Scientist: The target is a PD-(D/E)XK nuclease family transposase from Eubacteriales.

Target sequence: MRIKKNSQRYHTKFRLLELEESIELTDAIEIHFIKLPKLTKEMANLRNPLDRWTMFLKGWDDMKLMERLSEEDPAIAQARQALEEMAADPKAKEIYEQRLKAIMDKSSDLYEAELKGELKDKLEAARNALKKGFSLEDIAEITGLPLETVQKLNVKLSK

Starting minibinder: QYFVLQFFNPKTGRLTFIVIEVDDDDKDKDKDDLDLMYAAASFLFSSSFPDDSSSSSRPQIRVID

Predicted structure:
């Protein structure tokens, strides 16, 4: 990946532009860069939440810094404790990874269930229309199903 | 070496990519240690990025060589 290094800041934010007229395409997509090599302890303002989190990522093997970050931010204190537990116990790391996977799978299962319900409704409508003698092309247009799918349903119903 | 975090807020439809450039000495670390570090960072940075960040946002992590 090619990234231009034209900024002194460790955190930069970008949006999508039309290139000839510099028209912002949307505000719904942002790309952030966080460049750990550009952040030094002297630059960091520990009252800034992003500076605290970035220093946490960069300097977490520095106990003096971690204690200061934990005092400023209870969420960093919790993260530090979780990382120490994972480092000391391979089972704790596995449990954390399983917990994260379960959260991600629950969100994915809900989305897939919504898609399956919509597809099931479309297939049922297509079967009913086939029984009433509608043309394959009309059924595909009405239901939004690919013509190939409607053709397969018609063959299956004829058996 | 870069690590990409992807956050999607379903309430606003906002998609945020966070590209983390790591120090060169970090690329010699064990892949499992780096994965653990960026999983923890993904959890923690969700509270520090956009004002409309939601606990229902689902982070995705990719490693780009």
């Amino acid at each position: 990946m090619r990234i231009k290094k034209n900024s002194q800041r460790y955190h930069t934010k970008f949006r999508l532009l039309e290139l000839e007229e510099s028209i912002e395409l949307t505000d719904a997509i942002e790309i952030h860069f966080i460049k750990l090599p550009k952040l030094t302890k002297e630059m960091a303002n520990l009252r800034n939440p992003l500076d605290r989190w970035t220093m946490f990522l960069k300097g977490w093997d520095d106990m003096k810094l971690m204690e200061r970050l934990s005092e400023e931010d209870p969420a960093i204190a919790q993260a530090r404790q979780a990382l120490e537990e994972m480092a000391a116990d391979p089972k704790a790391k596995e449990i954390y990874e399983q917990r994260l996977k379960a959260i991600m799978d629950k969100s994915s299962d809900l989305y897939e269930a919504e898609l399956k319900g919509e597809l099931k409704d479309k297939l049922e409508a297509a079967r009913n229309a086939l029984k009433k003698g509608f043309s394959l092309e009309d059924i595909a247009e009405i239901t939004g199903l690919p013509l190939e799918t409607v053709q397969k349903l018609n063959v299956k119903l004829s058996k | 070496q870069y690590f990409v975090l992807q956050f999607f807020n379903p309430k606003t439809g906002r998609l945020t990519f966070i590209v983390i450039e790591v120090d060169d000495d970090d690329k010699d670390k064990d892949k499992d240690d780096l994965d653990l570090m960026y999983a923890a960072a993904s959890f923690l940075f969700s509270s520090s990025f956009p004002d409309d960040s939601s606990s229902s946002s689902r982070p995705q992590i990719r490693v780009i060589d």

All structures and binding effects here are computed, not measured.

In the first trial, does Y2A with I18Q, L36F and A40V give a predicted stronger binder, a weaker one, or no change?

Colleague: Weaker, by prediction. The original side chains touch target M1, I3, I34, L83 and M86. The variant has no reliable modelled placement, so the cause is unclear.

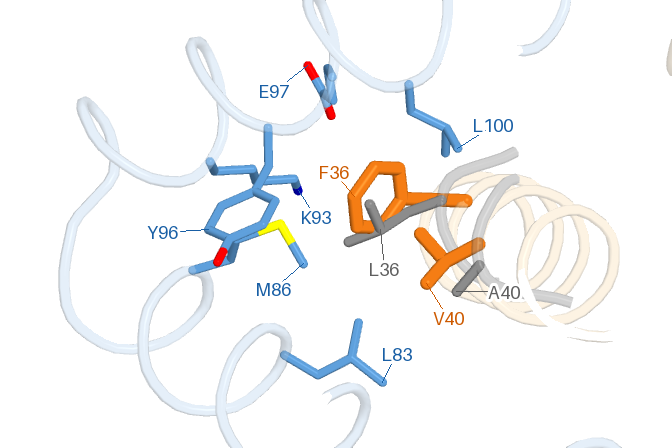
L36F and A40V near target L83 and M86, with old side chains gray, new ones orange and target residues blue. These views use one predicted model apiece and draw its polar contacts as dashes; some don't hold up in repeat predictions, and the text doesn't count them.

Scientist: How would you describe the impact of F45L?

Colleague: Positive, most likely, and it becomes the parent. The smaller helix residue gives up target L57, but the binder resettles and its L36 reaches F56 and L57. The benefit may lie in that repositioning.

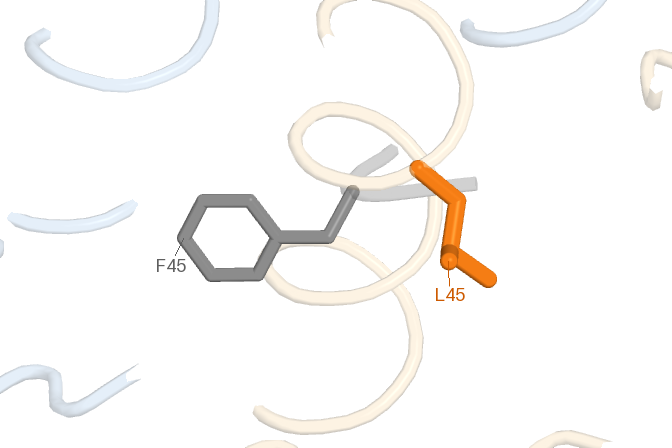
F45L, with the old binder overlaid on the new pose and no target residue close enough to draw.

Scientist: Consider D23Y, F43Y, D51N and I64V. Do they raise, lower or preserve predicted binding?

Colleague: They lower it, as modelled. Loop residue Y23 hydrogen-bonds to target K58, but position 43 leaves target P49 and W53, and neutral N51 loses the salt bridge to K116.

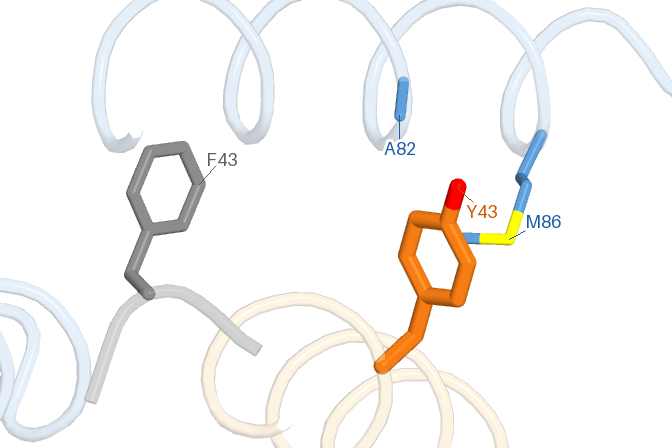
F43Y overlaid on the new pose, near target A82 and M86.

Scientist: Would L36Q with F43Y be worth adopting?

Colleague: No, predicted binding declines. Binder L36 lies against target W53, F56, L57 and M104, a greasy surface that polar glutamine plausibly suits less well. Q36 holds none of it, and Y43 moves to target L100.

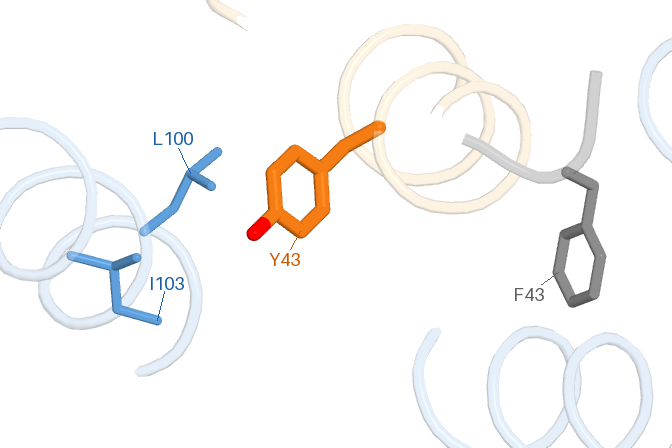
F43Y overlaid on the new pose, near target L100 and I103.

Scientist: Relative to the parent, would V19L be expected to raise or lower binding?

Colleague: Lower it, by prediction. This strand residue keeps its backbone hydrogen bonds to target H32 and I34 and adds M1. However, the binder moves, and its helix loses target L57, P49 and M104, which may outweigh the gain.

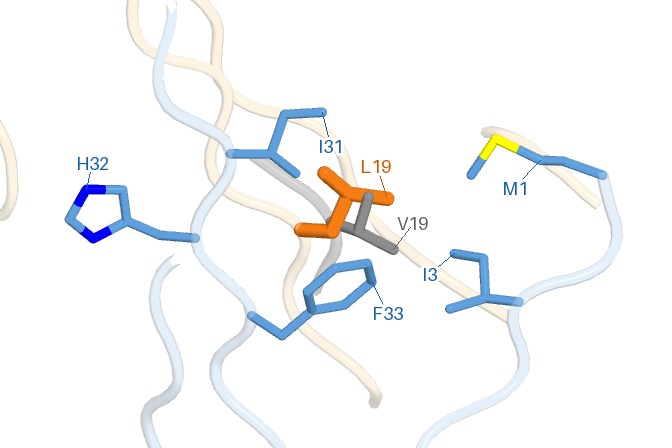
V19L beside target M1, H32 and F33.

Scientist: Would you keep or drop K29T, S46A, P50D and R58D?

Colleague: Drop them; computed binding suffers. D58 removes a likely repulsion with target K101, but hydrogen bonds to target S108 and the L57 backbone disappear, as does binder P50's contact with E112.

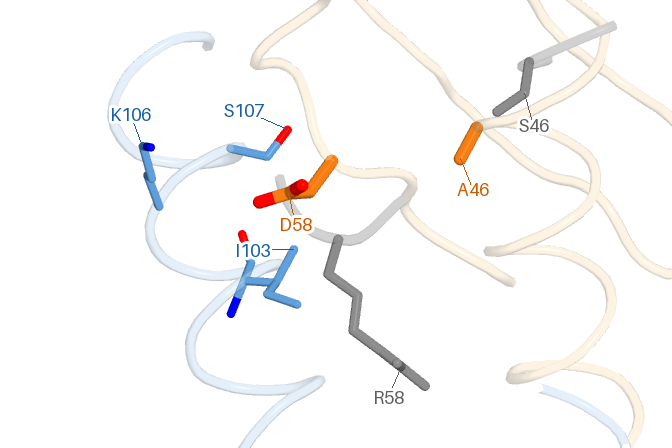
S46A and R58D overlaid on the new pose, with target I103, K106 and S107.

Scientist: Where does A40F with S47E fall: stronger, weaker or unchanged?

Colleague: Stronger, by prediction, and both carry forward. Alanine only grazes the target, whereas the F40 ring extends from the helix to target I34, L50, W53, T54 and L57. E47 has no stable partner here, so filling that hydrophobic space is the likelier explanation, though it isn't isolated.

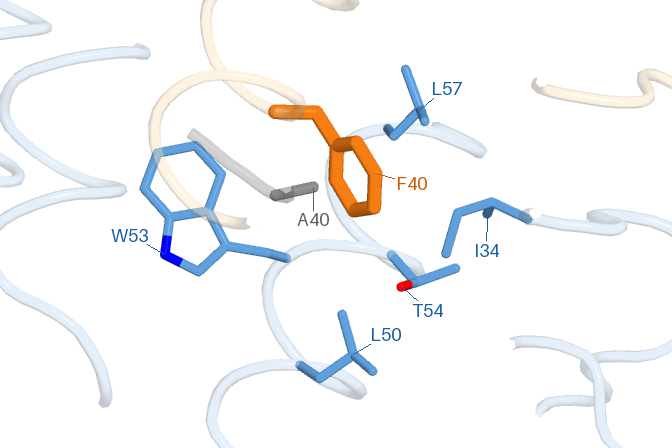
A40F among target I34, L50, W53, T54 and L57.

Scientist: What impact would A39Q, S42P, L44P and S56L have?

Colleague: Negative, most likely. Position 44 trades target H32 and I34 for P49 and W53, and the other three lose their faint contacts. Proline lacks the backbone NH a helix needs, so distortion is plausible.

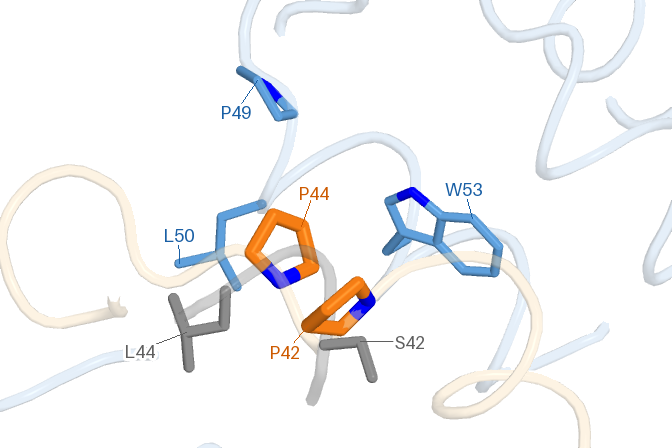
L44P and S42P overlaid on the new pose, near target P49, L50 and W53.

Scientist: Do F17Y, A39V, F43Y and L44G raise, lower or preserve computed binding?

Colleague: They raise it, as modelled, giving a new parent. V39 now meets target F56, A79 and L83, and Y43 rests against W53, Q78 and A79. Strand residue Y17 keeps its backbone pairing and adds target I29. G44 gives up target H32 and I34, which binder I18 takes over. F43Y also appeared in losing trials, so its value may depend on its neighbours.

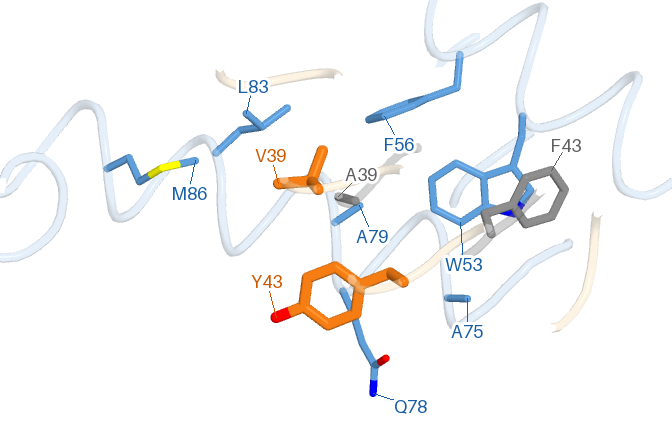
F43Y and A39V overlaid on the new pose, near target W53, F56, Q78, A79 and L83.

Scientist: Are V19M, V22F, D32E and S53A worth adopting?

Colleague: Yes, predicted binding improves, and this becomes the parent. M19 keeps its backbone bonds and extends its side-chain contact from target F33 to M1 and H32. F22 touches target L36, as valine did, while E32 and A53 stay clear. Flexible methionine may fit better than leucine did, but the parent differs and nothing isolates it.

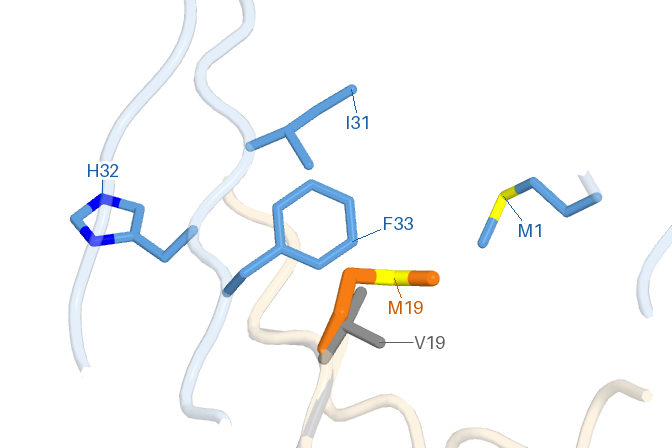
V19M beside target M1, I31, H32 and F33.

Scientist: Would L36Y, F40G, G44L and I61V be expected to raise or lower binding?

Colleague: Lower it sharply, most likely. Y36 and L44 gain contacts, including hydrogen bonds from Y36 to the target backbone. But G40 only brushes target W53 and L57, and V61 loses I103. The additions apparently cannot offset such losses.

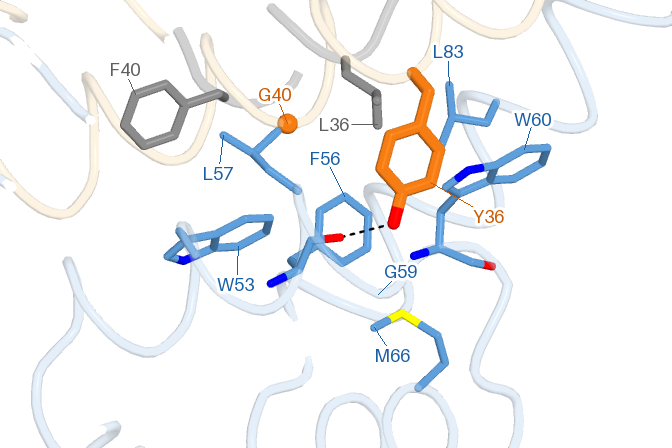
L36Y and F40G near target W53, F56, L57 and W60.

Scientist: Keep or drop Y2L, I20Q, L34Q and L36M?

Colleague: Drop them; computed binding suffers badly. M36 adds target L57 and L83, and Q20 meets I34. However, L2 loses target M1 and F33, and Q34 loses M104, suggesting that these outlying hydrophobic contacts matter.

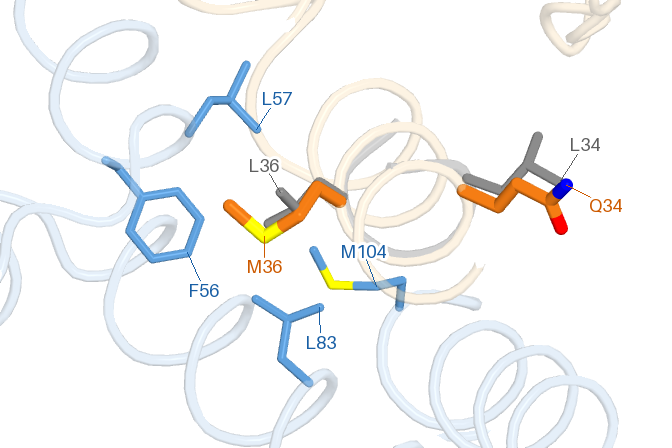
L36M and L34Q with target F56, L57, L83 and M104.

Scientist: Is I18Q with D23Q stronger, weaker or unchanged?

Colleague: Much weaker, by prediction. Q18 hydrogen-bonds to target H32 but loses the nonpolar contact with I34. In this parent, binder D23 forms a salt bridge with target K58, which uncharged glutamine cannot. Either loss could be responsible.

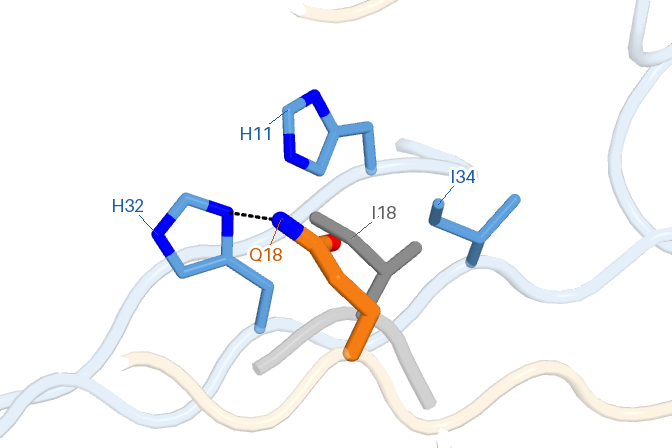
I18Q beside target H11, H32 and I34.

Scientist: How would L15Q, F40L, E47L and R62K affect predicted binding?

Colleague: Very negatively, most likely. Q15 retains its strand pairing, but L40 leaves target W53 and L57 for L83. Binder E47, by now salt-bridged to target R52 and hydrogen-bonded to W53, becomes a leucine capable of neither.

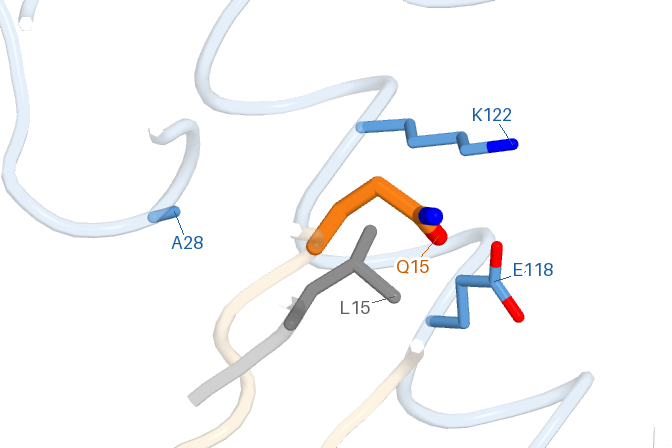
L15Q with target A28, E118 and K122.

Scientist: Consider I18Y with I20F. Is computed binding raised, lowered or preserved?

Colleague: Lowered, as modelled. F20 sits more firmly against target I34 and L57, but Y18 keeps H32 and loses I34. Two rings on the same face of the strand may be too bulky.

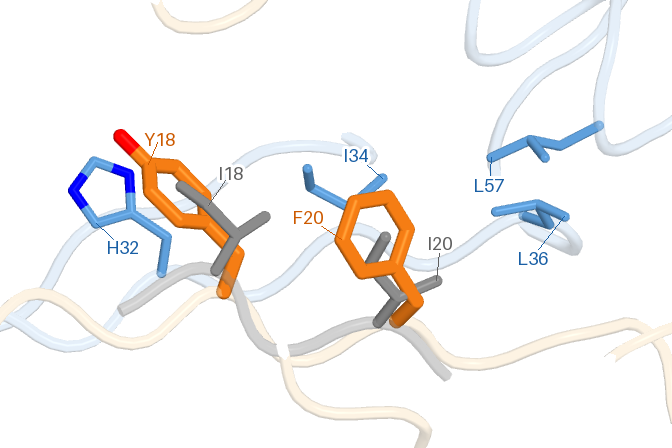
I20F and I18Y near target H32, I34, L36 and L57.

Scientist: Would you adopt Y2H, E47H, S48L and F49L?

Colleague: No, predicted binding declines steeply. L48 gains target H11 and I34, but H47 loses R52 and W53. Replacing the binder's aromatic residues at 2 and 49 also forfeits their contacts with target M1, F33, H32 and L50.

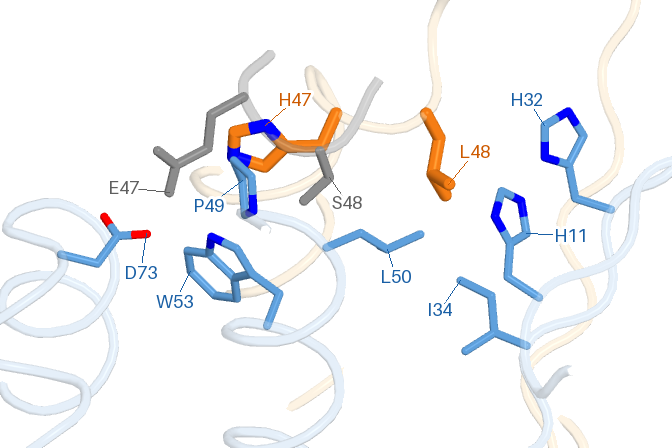
E47H and S48L near target H11, I34, P49, L50 and W53.

Scientist: Against the parent, are L15D, E21I, E47F and D52N predicted to raise or lower binding?

Colleague: Lower it greatly, most likely, with no dependable complex to inspect. Binder L15 and E21 pair with either end of the target strand. Aspartate favors strands poorly and phenylalanine cannot form E47's salt bridge, but those explanations remain guesses.

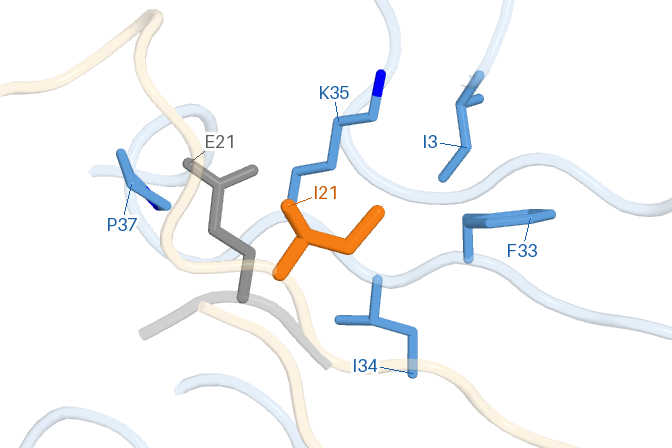
E21I near target F33, I34, K35 and P37.

Scientist: Would you keep Y17I, I18F, G44A and V63I or drop them?

Colleague: Drop them; computed binding falls a long way. I17 preserves the contacts of tyrosine, and I63 stays off the target. F18 loses target I34, while A44 presses against W53 and may displace the helix.

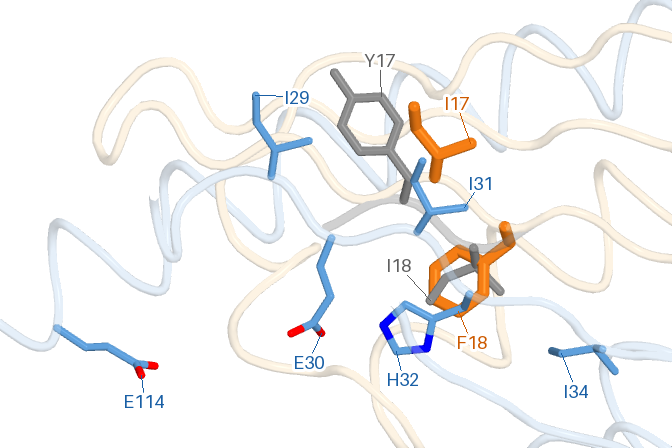
Y17I and I18F along target I29 to H32 and I34.

Scientist: Sort G13D, D23N, Y38A and S48N: stronger, weaker or unchanged?

Colleague: Far weaker, by prediction. N48 gains a hydrogen bond to the backbone of target L50, but N23 loses the K58 salt bridge. A38 also gives up nearly all of tyrosine's broad contact with target Y96, R99, L100 and I103.

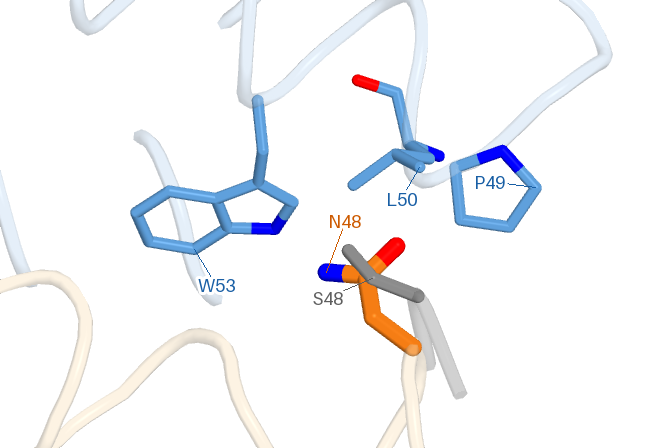
S48N beside target P49, L50 and W53.

Scientist: Which design comes out best overall?

Colleague: The one from the V19M trial, predicted to bind far better than the start, with a confidently modelled interface. It carries F17Y, V19M, V22F, D32E, A39V, A40F, F43Y, L44G, F45L, S47E and S53A.

Final sequence: QYFVLQFFNPKTGRLTYIMIEFDDDDKDKDKEDLDLMYVFASYGLSESFPDDASSSSRPQIRVID

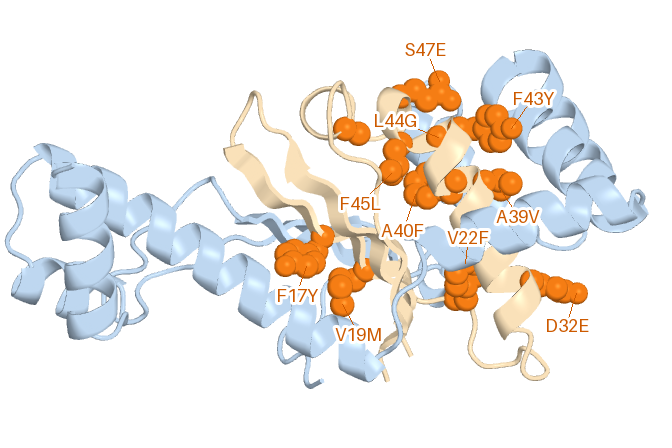
The final complex, with the target pale blue, the binder pale orange and side chains that differ from the start as orange spheres.

Scientist: What does this target want from a binder?

Colleague: The predictions favor a strand and a helix working together. Binder residues 15, 17, 19 and 21 pair through their backbones with the target between A28 and L36. I18, M19 and Y2 add hydrophobic cover over target I34, F33 and M1.

On the helix, they favor aromatic F40 and Y43 against target W53, aliphatic L36 and V39 against F56, Y38 across Y96 to I103, and a tiny residue at 44. Acidic D23 and E47 complement target K58 and R52.

Most mutations came in groups, so individual preferences are tentative. The modelled results argue against helix prolines, polar or aromatic replacements for I18, shrinking Y38 or F40, and removing either salt bridge.